# Side-chain swaps in a minibinder against a MaoC-like protein

The target was a MaoC-like domain-containing protein from Actinomycetes: MEIYRSAADLEAALGTEIGPTDWLTVEQSRIDLFADATEDHQWIHVDPERAAGGPYGATIAHGFLTASLVPYFMNKLRTIEGIRMGINYGLDRVRFPSPVRAGARIRARATLIDLRKLDDGAVQVTNRVTIDVDGSAKPGCVVELLARYYFADAAGS

The starting design was a three-helix minibinder of 66 residues: NNNEEDLEELIEFLRELAKRVAERKGFSEEQEEEFFEDLLVWAFYNMSNMGMSPEEAMQTLYEAYQ

Co-folded model of the target and the binder:
């Protein structure tokens, strides 16, 4: 768990990888909930019997289910203190290099790859988040997460 | 055009694969067609959502069903 209290702390962390988190098991029940939430019930996600005979031997999580866990993992990796507001602004790139089978364990690592100070006083950071899959050489998800932080005035706030 | 040719090659591959697996496992014609449709769903999901090329999809299926 890293703690950042200022723009200077973030600048000092540029290029540094943090993590990994502890493992999270992706159960079929979580995949089923995501299928219901997103209207995507393709057999490859929700039909264990058909998937058992398929190329992966199991159902797989939706790629976007894995990406949706990025905020959960980021909260495990670091805390931003001394902010008035923090925004998950968006994503630049998302890739899904390998499947996440039902019952697989995933965990995350993050590298701060860019930092910009904006005219409105925000510090915009880009984290490359890599979600590992236990037993796989390729990650299940790689995403560039953009966040904006508005630090309180440390001297006056 | 190249996209139509790549799609036709993939579909021909999936048809041939489904036929070979059906012969090995003793599938009825209906079971073979259902299996072919499952291969289509699998291939297009991985190309559209996982960034797999047609060649990667064919190679993966070839290896899985040797």
């Amino acid at each position: 768990m890293e703690i950042y209290r200022s723009a200077a702390d973030l600048e000092a962390a540029l290029g540094t990888e943090i993590g990994p988190t502890d493992w999270l098991t992706v159960e079929q029940s979580r995949i089923d909930l995501f299928a219901d939430a997103t209207e995507d019930h393709q057999w490859i996600h929700v039909d264990p019997e058909r998937a058992a005979g398929g190329p992966y031997g199991a159902t797989i999580a939706h790629g976007f289910l894995t990406a949706s866990l990025v905020p959960y993992f980021m909260n495990k990796l670091r805390t931003i203190e001394g902010i008035r507001m923090g925004i998950n602004y968006g994503l630049d790139r998302v890739r899904f290099p390998s499947p996440v089978r039902a019952g697989a364990r995933i965990r995350a690592r993050a590298t701060l790859i860019d930092l910009r100070k904006l005219d409105d006083g925000a510090v915009q950071v880009t984290n490359r988040v890599t979600i590992d899959v236990d037993g796989s050489a390729k990650p299940g998800c790689v995403v560039e997460l953009l966040a904006r932080y508005y630090f309180a005035d440390a001297a006056g706030s | 055009n190249n996209n139509e040719e790549d799609l036709e090659e993939l579909i021909e591959f999936l048809r041939e694969l489904a036929k070979r697996v059906a012969e090995r496992k003793g599938f009825s014609e209906e079971q073979e067609e259902e299996f072919f449709e499952d291969l289509l769903v699998w291939a297009f999901y991985n190309m559209s959502n996982m960034g797999m090329s047609p060649e990667e999809a064919m190679q993966t299926l070839y290896e899985a069903y040797q």

The site considered here comprised target residues between Q42 and G63, spread over helices and loops, and a separate loop stretch from F96 to P99. It offered a mix of aromatic, aliphatic and polar groups. All structures and outcomes below were predicted computationally, and none was tested by experiment. Each swap was made in the binder, on the best design so far.

## Round 1: A64V

The swap A64V enlarged a side chain in helix 3. The starting design had no reliable placement on the target, so none of its residues had assignable contacts. The change was predicted to be neutral, left the placement uncertain, and was not kept.

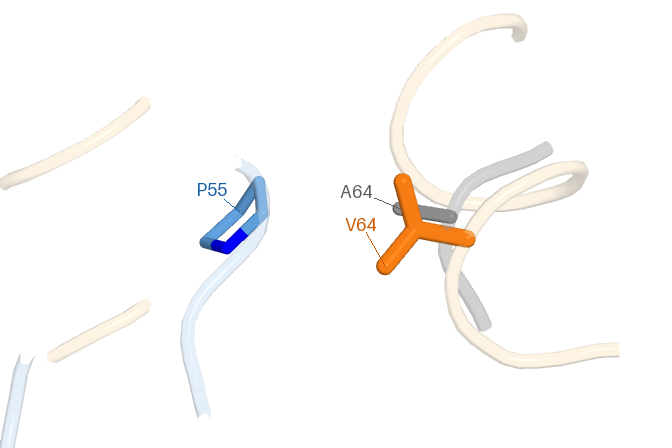
A64V near target P55, with the old side chain in gray, the new one in orange and the target in blue. Only one of the repeated predictions is pictured each time, with dashes for its possible hydrogen bonds; some don't hold up in repeat predictions, and the text doesn't count them.

## Round 2: L61K

L61K replaced a hydrophobic residue of helix 3 with a charged one. It was computed to be unfavorable. No dependable interface emerged, although lysine may have been a poor substitute in a nonpolar setting.

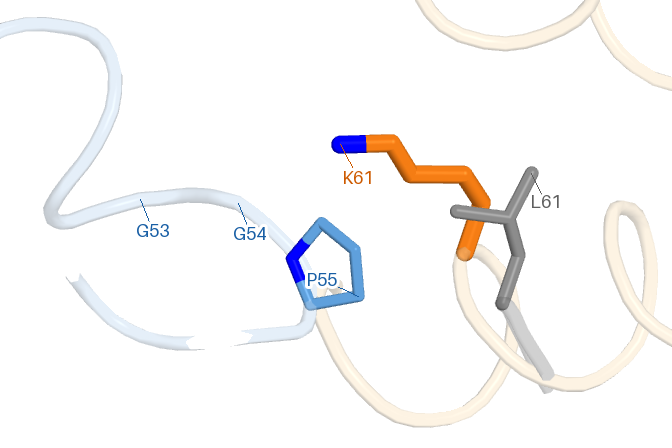
L61K with target G53, G54 and P55.

## Round 3: D38A

In helix 2, D38A removed a carboxylate. Predicted affinity was lower than for the starting design, and no trustworthy contacts were available to explain why.

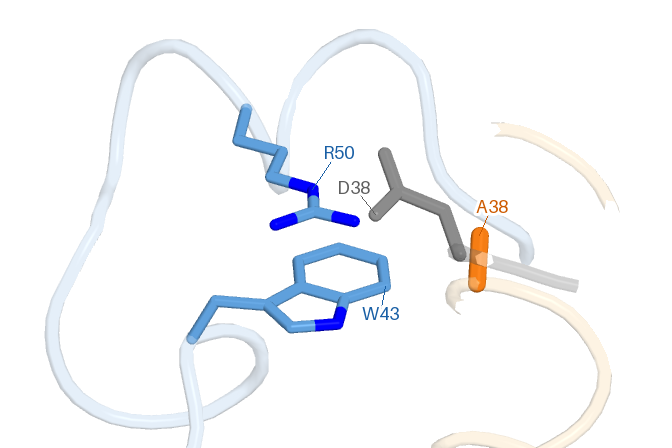
D38A with target W43 and R50.

## Round 4: D38Y

D38Y put a large aromatic ring at the same position. This variant came out behind in the prediction, with its docking unresolved. Both a smaller and a larger residue had now lost ground, suggesting that the aspartate itself was useful.

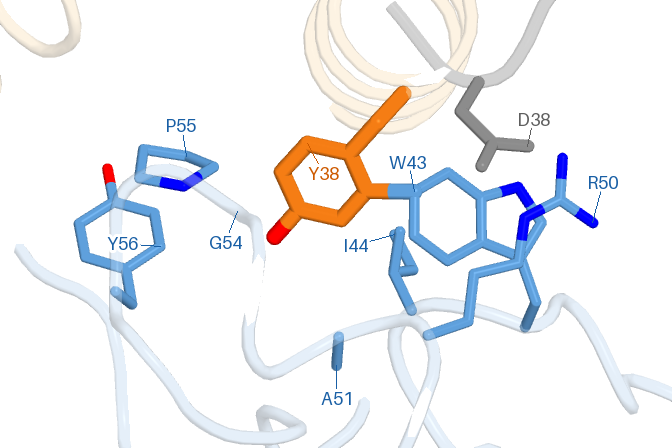
D38Y with target residues including W43, I44, R50 and Y56.

## Round 5: N46K

N46K exchanged a neutral amide in helix 2 for a longer, positively charged side chain. The swap was predicted to be deleterious. The binder's position was too uncertain to reveal a cause.

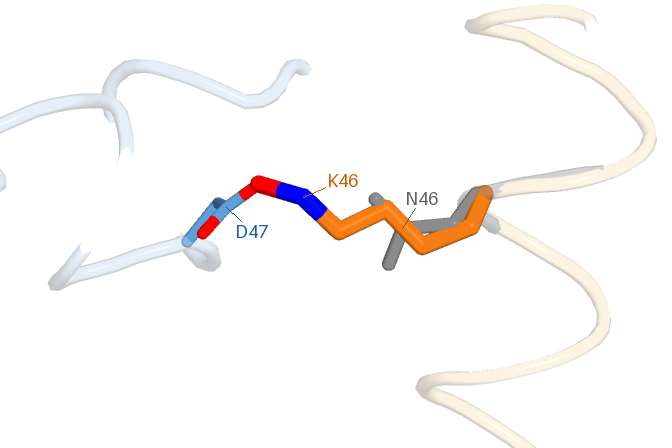
N46K with target D47, the old binder overlaid on the new pose.

## Round 6: D38I

D38I substituted a branched hydrocarbon for the aspartate. It was computed to be unfavorable, and the binding mode stayed undefined. Loss of the negative charge, shared with the alanine and tyrosine variants, was a possible cause.

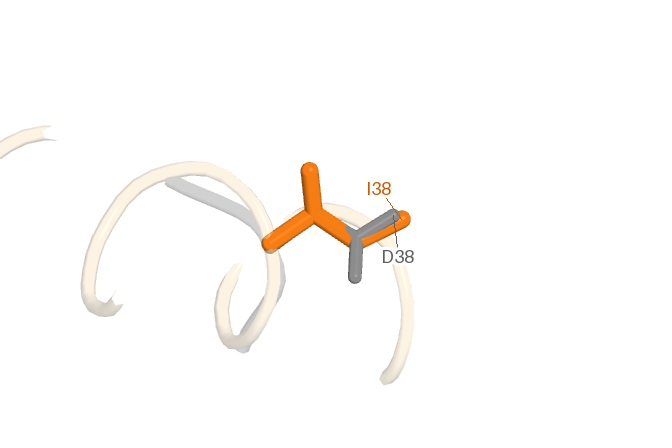
D38I, with the old binder laid onto the new pose and no target residue close enough to draw.

## Round 7: V41L

V41L added one carbon to a nonpolar side chain in helix 2. Predicted affinity fell. Leucine generally suits helices better than valine, and the poorly defined complex did not explain the loss.

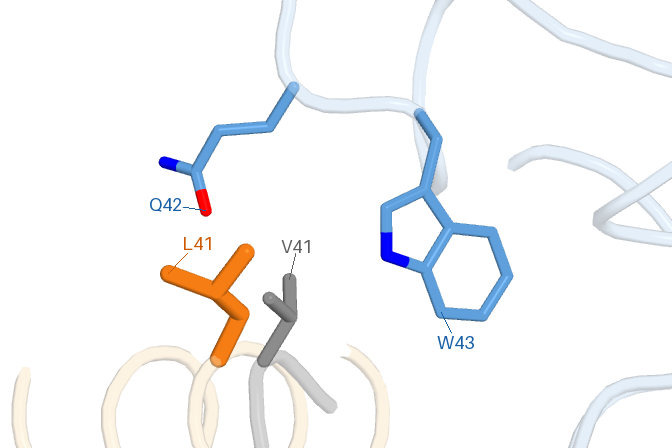
V41L with target Q42 and W43.

## Round 8: E9D and E55Q

E9D shortened an acidic side chain in helix 1, while E55Q neutralized one in helix 3. The pair came out about level with the starting design in the prediction. It produced no credible docking and was not carried forward.

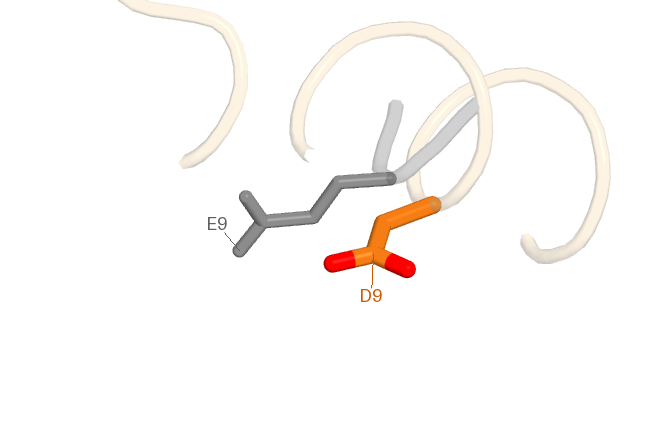
E9D, with no target residue near enough to show.

## Round 9: D38N and M47I

D38N converted the aspartate to its amide, and M47I introduced branching farther along helix 2. Together they were predicted to be deleterious. Contacts remained uncertain, and the effects of the two swaps could not be separated.

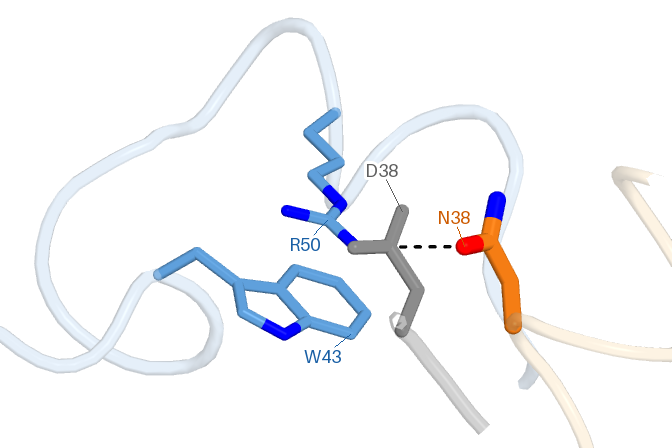
D38N with target W43 and R50.

## Round 10: D38K and Y65L

D38K reversed a charge, and Y65L removed an aromatic ring from helix 3. The combination was computed to be unfavorable. Either swap could have been responsible, and no settled interface distinguished them.

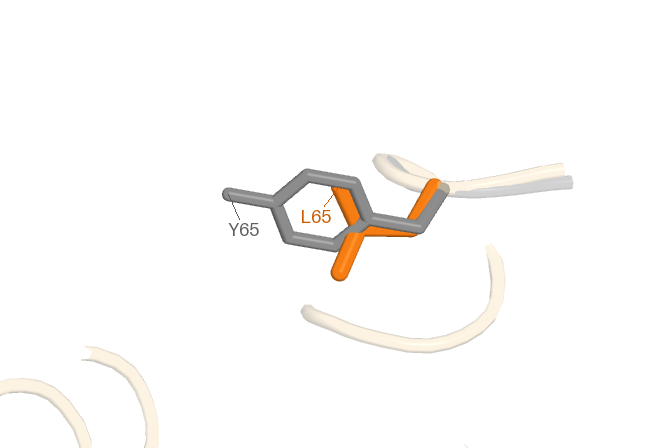
Y65L, with the old binder superimposed on the new pose and no target residue within drawing range.

## Round 11: D38M and M50Q

Within helix 2, D38M made a charged position nonpolar and M50Q made a nonpolar one polar. The variant came out behind the starting design in the prediction. Its placement was doubtful, leaving the cause open.

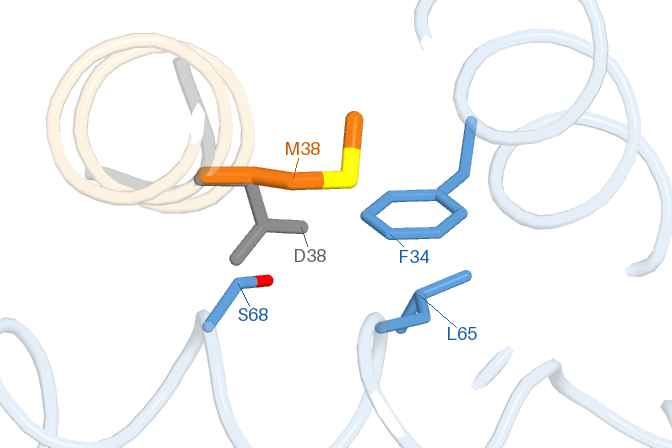
D38M with target F34, L65 and S68, the old binder overlaid on the new pose.

## Round 12: D38S and N46Q

D38S traded the carboxylate for a hydroxyl, and N46Q lengthened an amide side chain. Predicted affinity was lower, again without a reliable complex. Every variant lacking binder D38 had fallen behind, consistent with a role for its charge, although only the single swaps isolated that position.

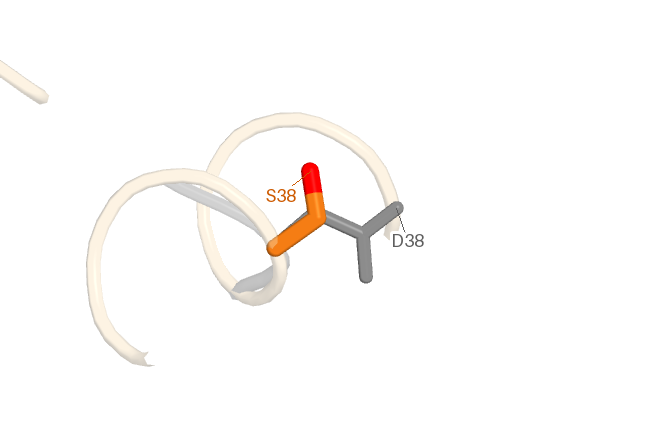
D38S, with the old binder laid onto the new pose and no target residue close enough to show.

## Round 13: E34Q and N49T

E34Q removed a negative charge from helix 2, and N49T replaced an amide in that helix with a small branched side chain. Neither original residue had established partners. Predicted affinity was far higher, and this variant became the best design so far.

The binder now took up a defined position, with its T49 resting against target F96 and its Q34 just grazing target R50. Threonine's methyl group may have suited the phenyl ring better than a polar amide did. Because the swaps were made together, neither could be given the credit alone.

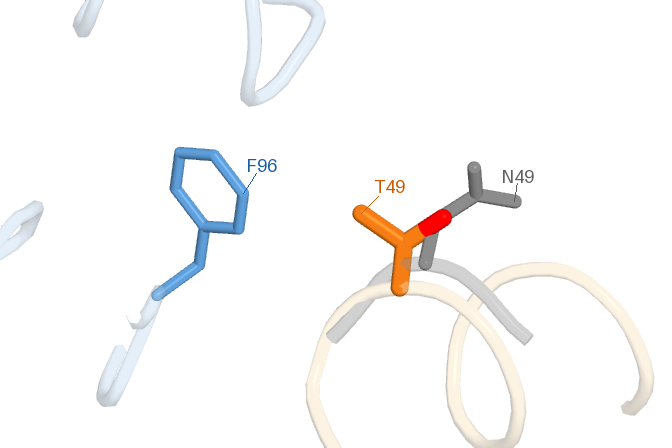
N49T with target F96.

## Round 14: N46M

N46M replaced an asparagine that lay against target Y56 and hydrogen-bonded to it. The swap was predicted to be beneficial and was carried forward with E34Q and N49T.

Binder M46 gave up the hydrogen bond but touched both P55 and Y56 of the target, while binder W42 gained contacts with target A51, G54 and I60. Binder D38 lost its backbone hydrogen bond to target W43 and its packing against target R50, and binder V41 parted from target Q42. Broader nonpolar packing probably outweighed these losses, as methionine is flexible and fits well against rings. Lysine and glutamine have more polar ends, though both had been tried here on the starting design, glutamine only in a pair.

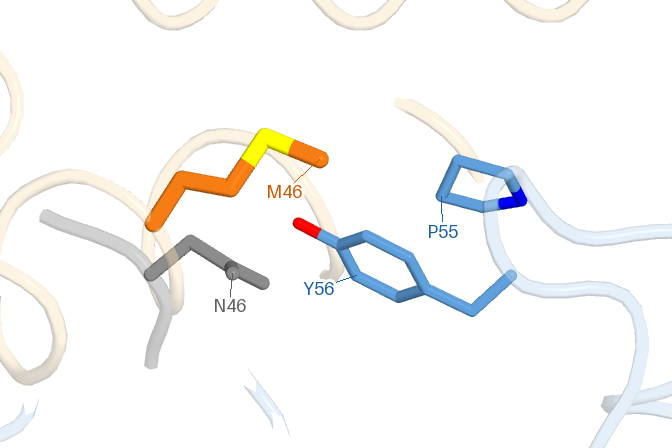
N46M with target P55 and Y56.

## Round 15: M50L

M50L altered a helix 2 methionine that contacted target S98 and P99. It was predicted to be neutral, so the best design so far retained methionine.

The leucine kept both partners and also reached target F96, while binder Y45 exchanged contact with target H45 for target Y56. The two similarly sized hydrophobic side chains appeared to serve this loop about equally well.

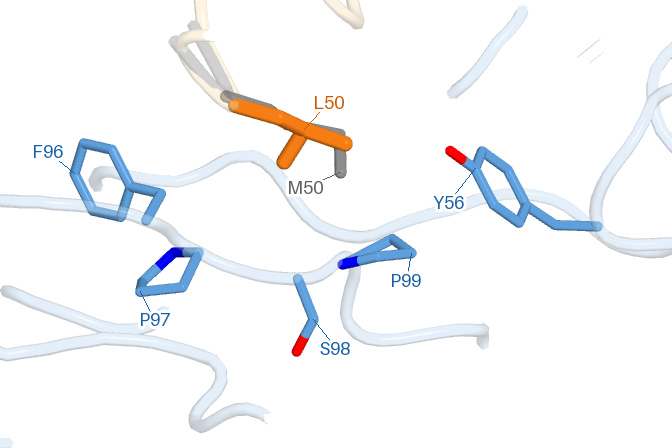
M50L with target Y56, F96, P97, S98 and P99.

## Round 16: A64Y

A64Y placed an aromatic ring where alanine had sat against target P55. The variant came out behind in the prediction and was dropped.

The tyrosine touched target G54 and P55 and hydrogen-bonded to the G54 backbone. Binder V41 regained target Q42, but binder Y65 lost its contact with target G54. The bulky ring may have displaced its neighbor at a cost that the new bond did not repay. The smaller valine had been neutral here, albeit in the starting design.

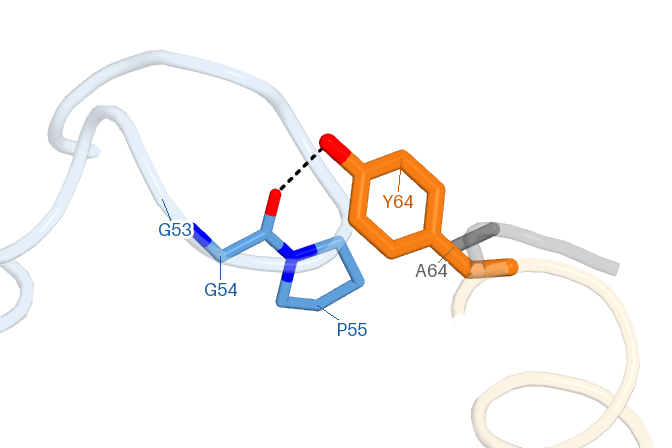
A64Y with target G53, G54 and P55.

## Round 17: W42M

W42M substituted a flexible chain for the helix 2 tryptophan, which touched target W43, I44, A51, G54, P55, Y56 and I60. The swap was computed to be strongly unfavorable. The binder no longer docked reliably, suggesting that methionine could not fill the space occupied by the broad indole ring.

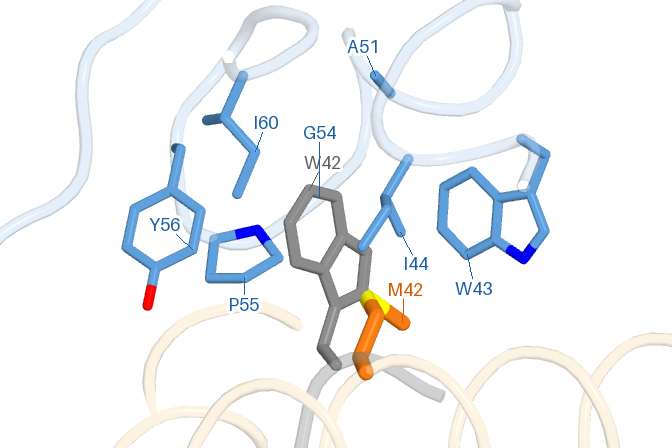
W42M with target W43, I44, A51, G54, P55, Y56 and I60.

## Round 18: W42F

W42F replaced the same tryptophan with a smaller aromatic residue. Predicted affinity was far lower than for the best design so far. Phenylalanine still met target W43, I44, P55 and Y56, but no longer reached A51, G54 or I60. Taken with the methionine result, this implied that the position depended on tryptophan's size and shape as well as its hydrophobicity.

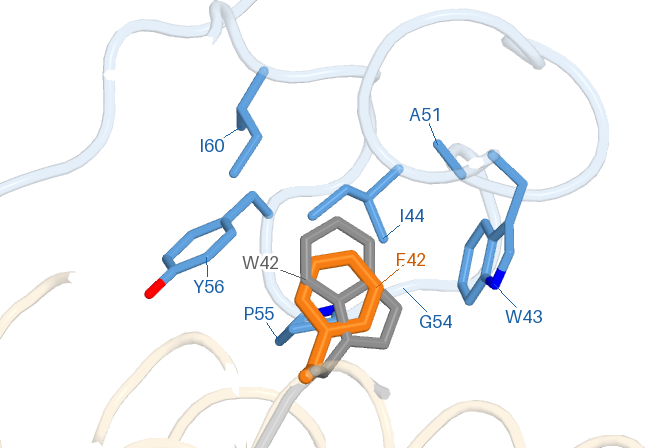
W42F with target W43, I44, A51, G54, P55, Y56 and I60.

## Final design

The best design overall came from round 14 and carried E34Q, N46M and N49T: NNNEEDLEELIEFLRELAKRVAERKGFSEEQEEQFFEDLLVWAFYMMSTMGMSPEEAMQTLYEAYQ

It came out far ahead of the starting design in the prediction, with a confidently modelled interface formed by helices 2 and 3.

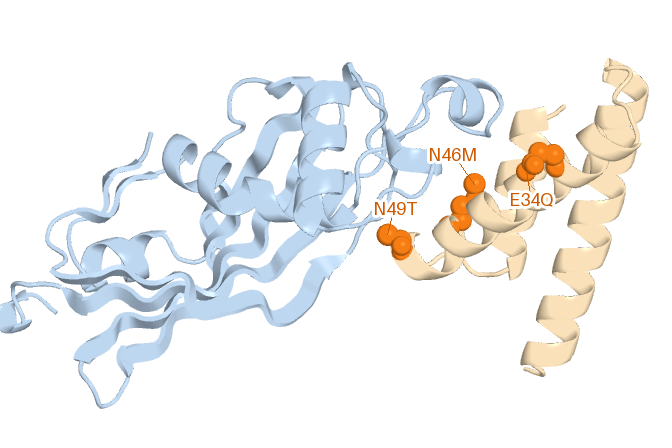
The final complex, with the target in pale blue, the binder in pale orange and side chains that differ from the start as orange spheres.

## What the target wants from a binder

The predictions favored a largely hydrophobic face on helix 2, centered on tryptophan at binder position 42. Beside it, they preferred methionine at 46 against target P55 and Y56. Binder V41 lay against target W43, and binder Y45, which was never varied, covered target I44, H45 and I60. Aspartate was favored at 38, where it touched target W43 and formed a salt bridge with target R50 in the final design, a plausible reason why its replacements fell behind.

At the target's F96 to P99 loop, the predictions accepted methionine or leucine at binder position 50 and favored threonine at 49, tested only alongside glutamine at 34. In helix 3, binder L61 and the small A64 supplied nonpolar contact with target P55, while binder Y65 touched target G54 and hydrogen-bonded to the backbone of target G53.

The changes to avoid, by these predictions, were shrinking binder W42, removing the carboxylate at 38, lengthening V41 to leucine, placing lysine at 46 or 61, and adding a bulky ring at 64.